Nanobody mutants against a nuclear receptor domain-containing protein from Clupeocephala

Target: MSGYIPSYLDRDELCVVCGDKATGYHYRCITCEGCKGFFRRTIQKNLNPTYACKYEGKCVIDKVTRNQCQECRFKKCIAVGMATDSVLFVCSYQL

Starting nanobody, numbered sequentially: EVQLQASGGGLVQPGGSLRLSCAASGITSIIFKMSWYRQAPGKQREVVATIPILLSTKYQDSVEGRFTISRDMAKNTVYLQMNSLKPEDTAVYFCNADEVKRTDPDYWGQGTQVTVSS

All structures and binding effects described here were computed, not measured.

Mutant 1. Glycine in place of Pro52, in the nanobody's CDR2, was predicted to be beneficial and became the running best. Both residues only grazed target Asn48, and nanobody Phe32 lost its packing on target Ile78. The contacts did not explain the gain.

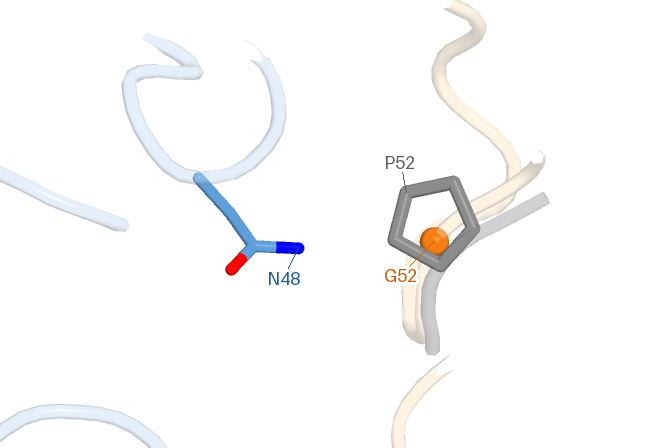
Glycine in place of Pro52 near target Asn48, with the old side chain gray, the new residue orange and target residues blue. The close-ups each come from a single predicted structure, whose polar contacts are dashed; the discussion ignores those that don't recur across predictions.

Mutant 2. Proline in place of Thr28, glycine in place of Leu54 and tyrosine in place of Asp98 were together predicted to be strongly deleterious and were discarded. Leu54 had packed on target Ile43 and Val87, and Asp98 had formed a salt bridge with target Lys75. The nanobody now sat differently, with the Gly54 backbone hydrogen-bonded to target Glu13 and neither Pro28 nor Tyr98 in steady contact. Removing both a hydrophobic anchor and a charge pair may have dislodged it.

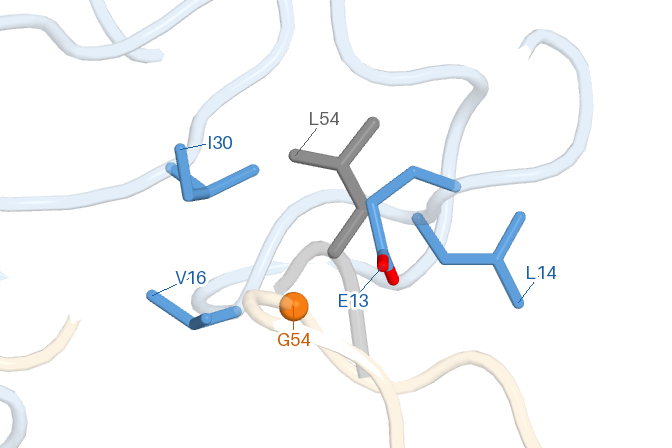
Glycine in place of Leu54, with the old binder overlaid on the new pose, near target Glu13, Leu14, Val16 and Ile30.

Mutant 3. With tryptophan in place of Phe32, in CDR1, the prediction was deleterious, and the running best stood. Either ring packed on target Glu71, Phe74 and Lys75. CDR2 gained contacts, but CDR3 lost the salt bridge from Asp98 to target Lys75 and the packing of Lys101 on target Ala79, perhaps the cost of fitting a larger ring in this background.

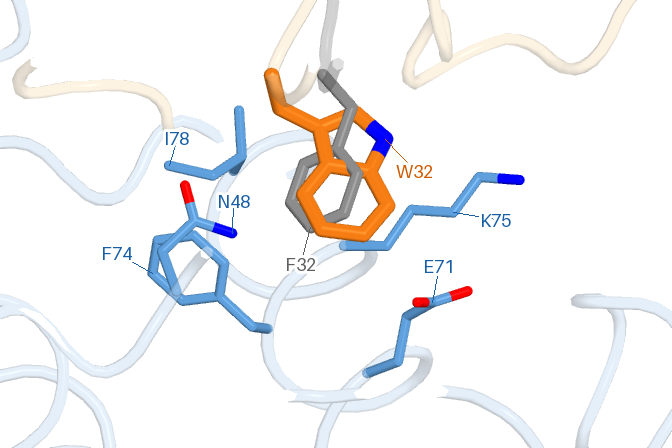
Tryptophan in place of Phe32 beside target Glu71, Phe74, Lys75 and Ile78.

Mutant 4. Arginine in place of Gly52, aspartate in place of Glu99 and aspartate in place of Pro105 were predicted to be beneficial as a set, giving a new running best. Unlike glycine, the long, positive Arg52 could form a salt bridge with target Glu71 and a hydrogen bond to the backbone of target Tyr51. Nearby, nanobody Leu54 gained a backbone hydrogen bond to target Asn48 and packing on target Phe74, while Leu55 settled on target Pro49. Nanobody positions 99 and 105 made little or no contact, before or after.

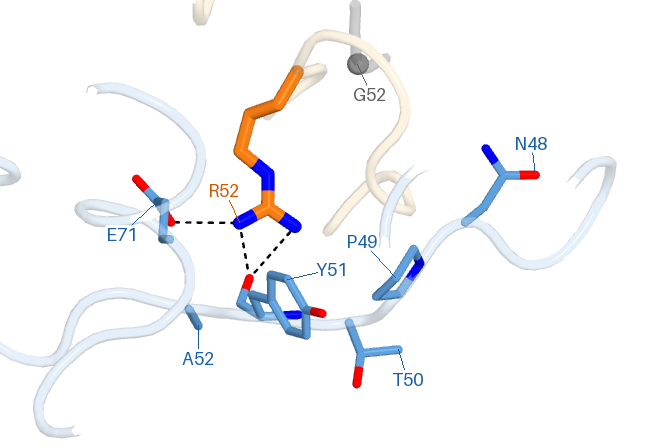
Arginine in place of Gly52 with target Asn48 to Ala52 and Glu71.

Mutant 5. Methionine in place of Ile53, in CDR2, was predicted to be strongly deleterious and was dropped. Isoleucine had packed on target Cys91; methionine lay against target Ile78 instead, and nanobody Lys58 left target Ala52. This helical surface may suit a compact, branched side chain better than a long, flexible one.

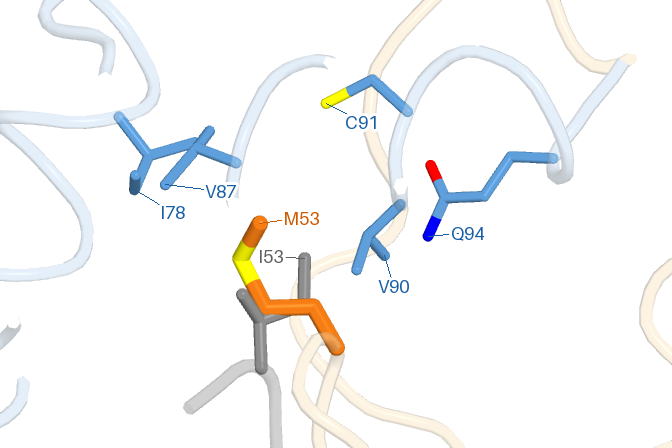
Methionine in place of Ile53 among target Ile78, Val87, Val90 and Cys91.

Mutant 6. For threonine in place of Ser56, also in CDR2, the predicted effect was strongly deleterious, leaving the running best unchanged. Serine had made backbone-to-backbone hydrogen bonds with target Asn48 and Pro49 and packed on target Thr50. Threonine merely packed on Pro49, and nanobody Leu54 and Leu55 lost their recently gained contacts. The extra methyl group probably hindered close pairing of the loops.

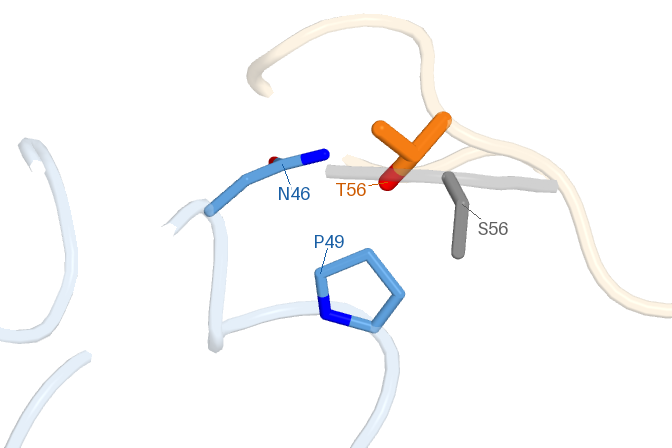
Threonine in place of Ser56, with the old binder overlaid on the new pose, near target Asn46 and Pro49.

Mutant 7. Threonine in place of Ser29, serine in place of Arg52 and glutamate in place of Lys101 were jointly predicted to be strongly deleterious and were not kept. Ser52 was too short to reach target Glu71 or Tyr51. Hydrogen bonds from nanobody position 29 to target Gln94 and from position 101 to target Ala79 also disappeared, so no single mutation could be blamed.

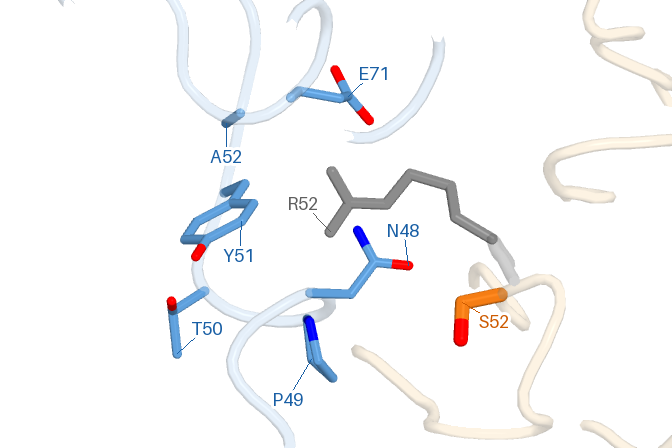
Serine in place of Arg52 with target Asn48 to Ala52 and Glu71.

Mutant 8. Glycine in place of Arg52, alone, was predicted to be strongly deleterious, so arginine stayed. The links to target Glu71 and Tyr51 vanished, the pose shifted, and nanobody Leu54 and Leu55 lost contacts with target Asn48, Phe74 and Pro49. This reversal isolated the arginine's contribution and suggested that it also held its neighbours in position.

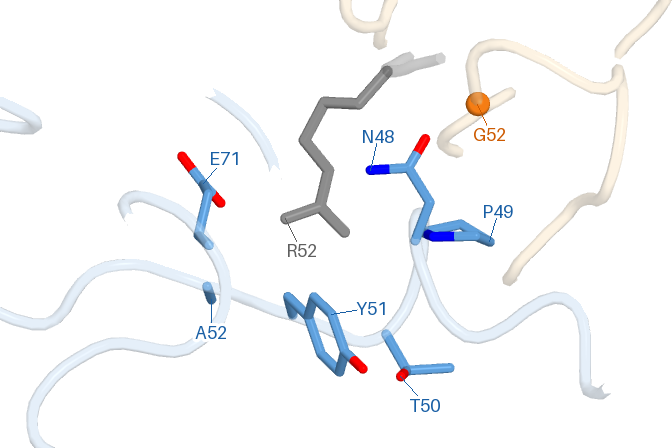
Glycine in place of Arg52 with target Asn48 to Ala52 and Glu71.

Mutant 9. The combination of arginine in place of Lys33, asparagine in place of Arg52 and valine in place of Thr103 was predicted to be deleterious and was set aside. Arg33 retained the salt bridge to target Glu71, and position 103 remained peripheral. Asn52 still bonded to the target's Tyr51 backbone but offered Glu71 only an uncharged hydrogen bond, plausibly a partial substitute for arginine. Nanobody Ile53 also moved from target Cys91 to Phe74.

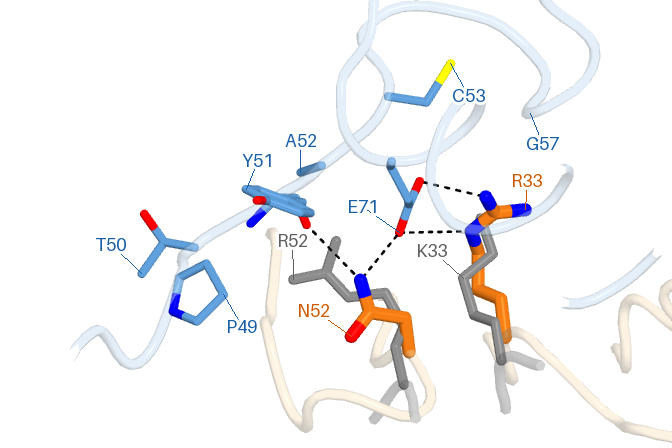
Asparagine in place of Arg52 and arginine in place of Lys33, near target Pro49 to Cys53 and Glu71.

Mutant 10. Leucine in place of Phe32, isoleucine in place of Asp99 and tyrosine in place of Thr103 gave a strongly deleterious prediction and were abandoned. No reliable binding arrangement emerged. Of the replaced residues, only Phe32 had packed on the target, making the loss of its ring a possible but untested cause.

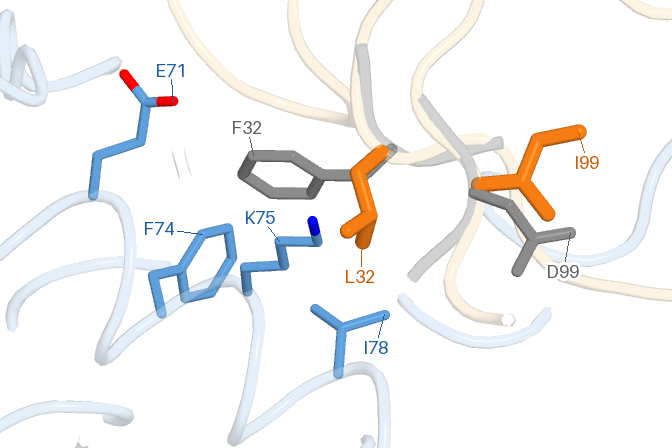
Leucine in place of Phe32 and isoleucine in place of Asp99, overlaid on the earlier pose, near target Glu71, Phe74, Lys75 and Ile78.

Mutant 11. Leucine in place of Ile30, arginine in place of Lys33 and alanine in place of Asp105 were predicted to be neutral overall, and the running best remained. Leu30 kept target Cys91 but traded Ile78 for Gln94. Position 33 lost its salt bridge to target Glu71, while the Ala105 backbone gained a hydrogen bond to target Lys58. These changes may have cancelled or each mattered little.

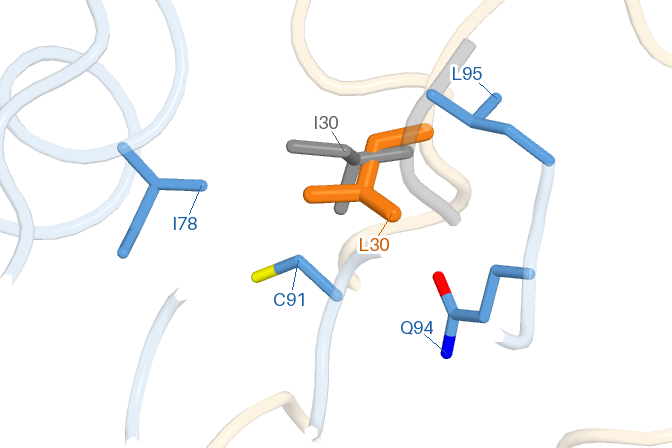
Leucine in place of Ile30 near target Ile78, Cys91, Gln94 and Leu95.

Mutant 12. Tryptophan in place of Phe32, proline in place of Thr57 and leucine in place of Lys58 were predicted to be beneficial, and all entered the running best. Trp32 packed where phenylalanine had, Leu58 took over the contact with target Ala52, and position 57 still made no steady contact. Nanobody Ser56 moved a hydrogen bond from the backbone of target Pro49 to that of Asn48, and Lys33 lost its salt bridge. Leucine may suit the small, nonpolar Ala52, and proline may stiffen CDR2, but neither was isolated. Given mutant 3, tryptophan could not be credited by itself.

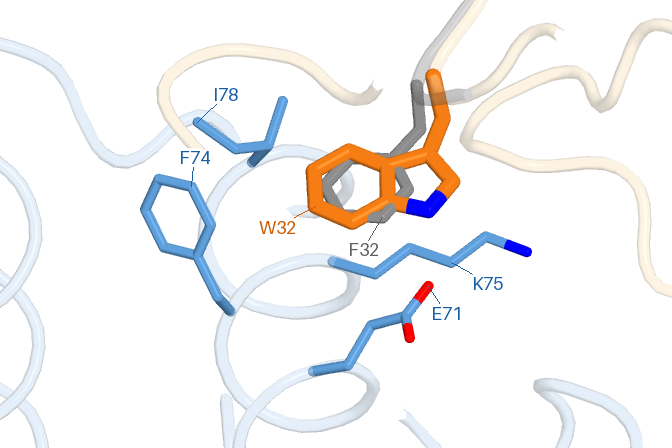
Tryptophan in place of Phe32 beside target Glu71, Phe74, Lys75 and Ile78.

Mutant 13. A neutral effect was predicted for arginine in place of Lys101, in CDR3, and lysine was retained. Arginine packed on target Ala79, which lysine had only brushed, but the added contact apparently counted for little.

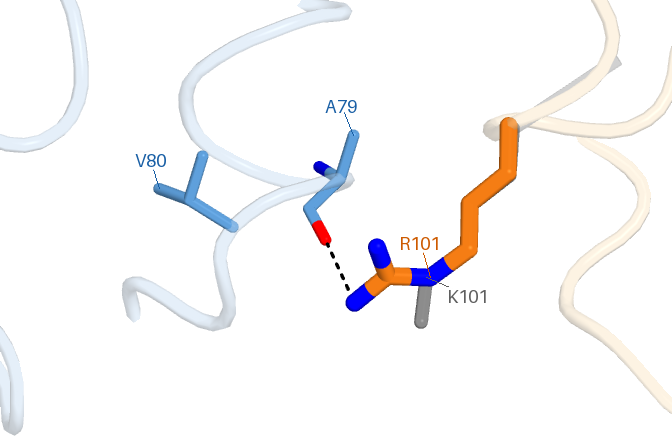
Arginine in place of Lys101 near target Ala79 and Val80.

Mutant 14. Phenylalanine in place of Trp32, glycine in place of Leu55 and lysine in place of Leu58 were predicted to be strongly deleterious and were not adopted. Phe32 preserved the ring's contacts, but Gly55 could not reproduce leucine's packing on target Pro49, Tyr51 and Phe74, and nanobody Lys58 failed to pack on target Ala52. Nanobody Asp98 also came close to target Glu71, a potentially repulsive pairing.

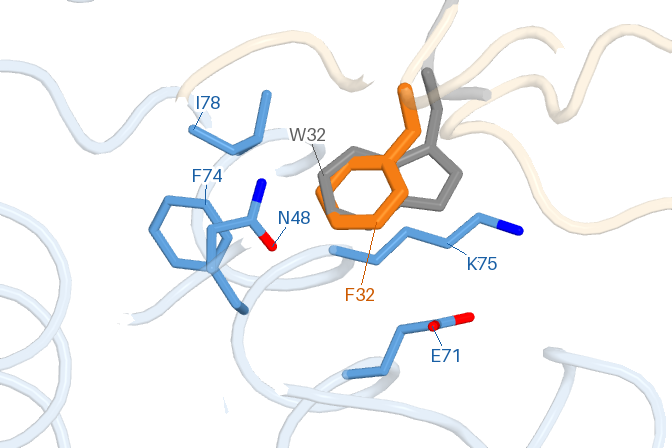
Phenylalanine in place of Trp32 near target Asn48, Glu71, Phe74, Lys75 and Ile78.

Mutant 15. On its own, glycine in place of Leu55 was predicted to be strongly deleterious, so leucine stayed. The packing on target Pro49, Tyr51 and Phe74 was lost, as were nanobody Ser56's hydrogen bonds to the target loop. New hydrogen bonds from nanobody Trp32, Arg52 and Ile53 did not compensate. Leucine probably anchored CDR2 by filling the hydrophobic space between the target's loop and helix.

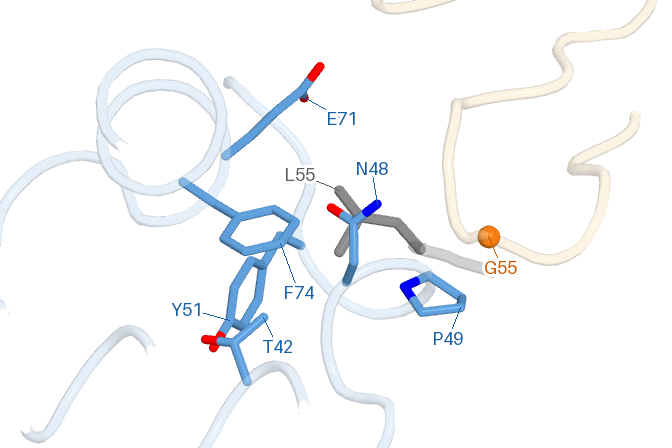
Glycine in place of Leu55 near target Pro49, Tyr51 and Phe74.

Mutant 16. Aspartate in place of Trp32, tryptophan in place of Leu55 and phenylalanine in place of Leu58 were predicted to be strongly deleterious and were discarded. The complex could not be modelled with confidence. Aspartate would replace a ring with negative charge beside target Glu71, and the bulkier residues might crowd the target loop, but these effects were not separated.

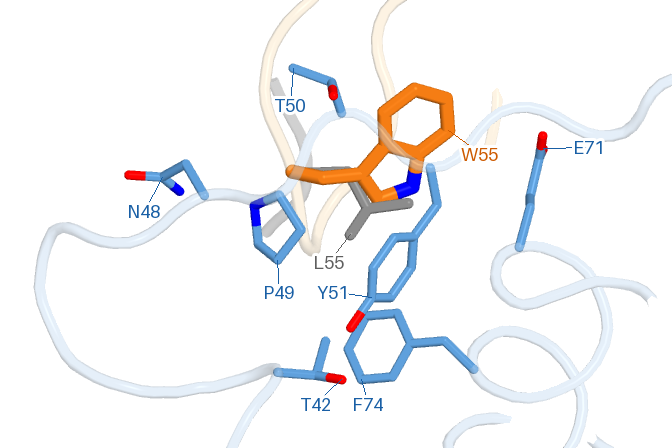
Tryptophan in place of Leu55, overlaid on the earlier pose, near target Pro49, Tyr51 and Phe74.

Mutant 12 was the best design overall, predicted to be far better than the start, with a confidently modelled interface. It carried the new residues Trp32, Arg52, Pro57, Leu58, Asp99 and Asp105.

Final nanobody: EVQLQASGGGLVQPGGSLRLSCAASGITSIIWKMSWYRQAPGKQREVVATIRILLSPLYQDSVEGRFTISRDMAKNTVYLQMNSLKPEDTAVYFCNADDVKRTDDDYWGQGTQVTVSS

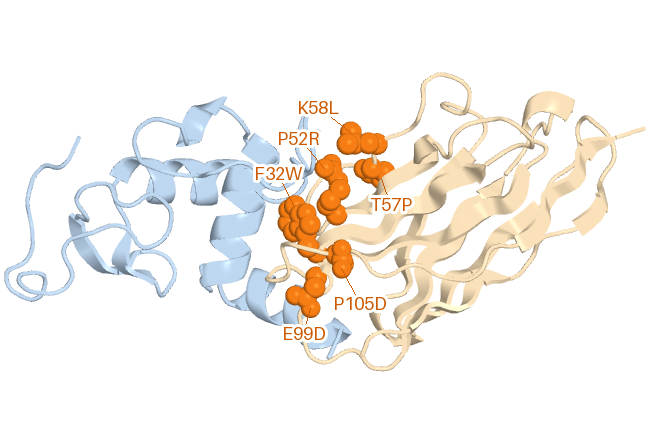
The final complex, with the target pale blue, the nanobody pale orange and side chains differing from the start as orange spheres.

The predictions favored a CDR2 fitted closely to the target loop from Asn48 to Ala52. Single mutations supported arginine at nanobody position 52, reaching target Glu71 and Tyr51; branched isoleucine at 53, on target Cys91; hydrophobic leucine at 55, against target Pro49, Tyr51 and Phe74; and small serine at 56, allowing backbone pairing. With less direct evidence, they favored an aromatic ring at 32 against target Glu71, Phe74 and Lys75, leucines at 54 and 58 on target Phe74 and Ala52, and aspartate at 98 opposite target Lys75. Nanobody Ile30, Met73 and Val100 supplied further nonpolar packing on the target's helices. The predictions argued against shortening Arg52, lengthening Ile53, branching Ser56 or stripping Leu55 of its side chain and, more tentatively, against removing the ring at 32.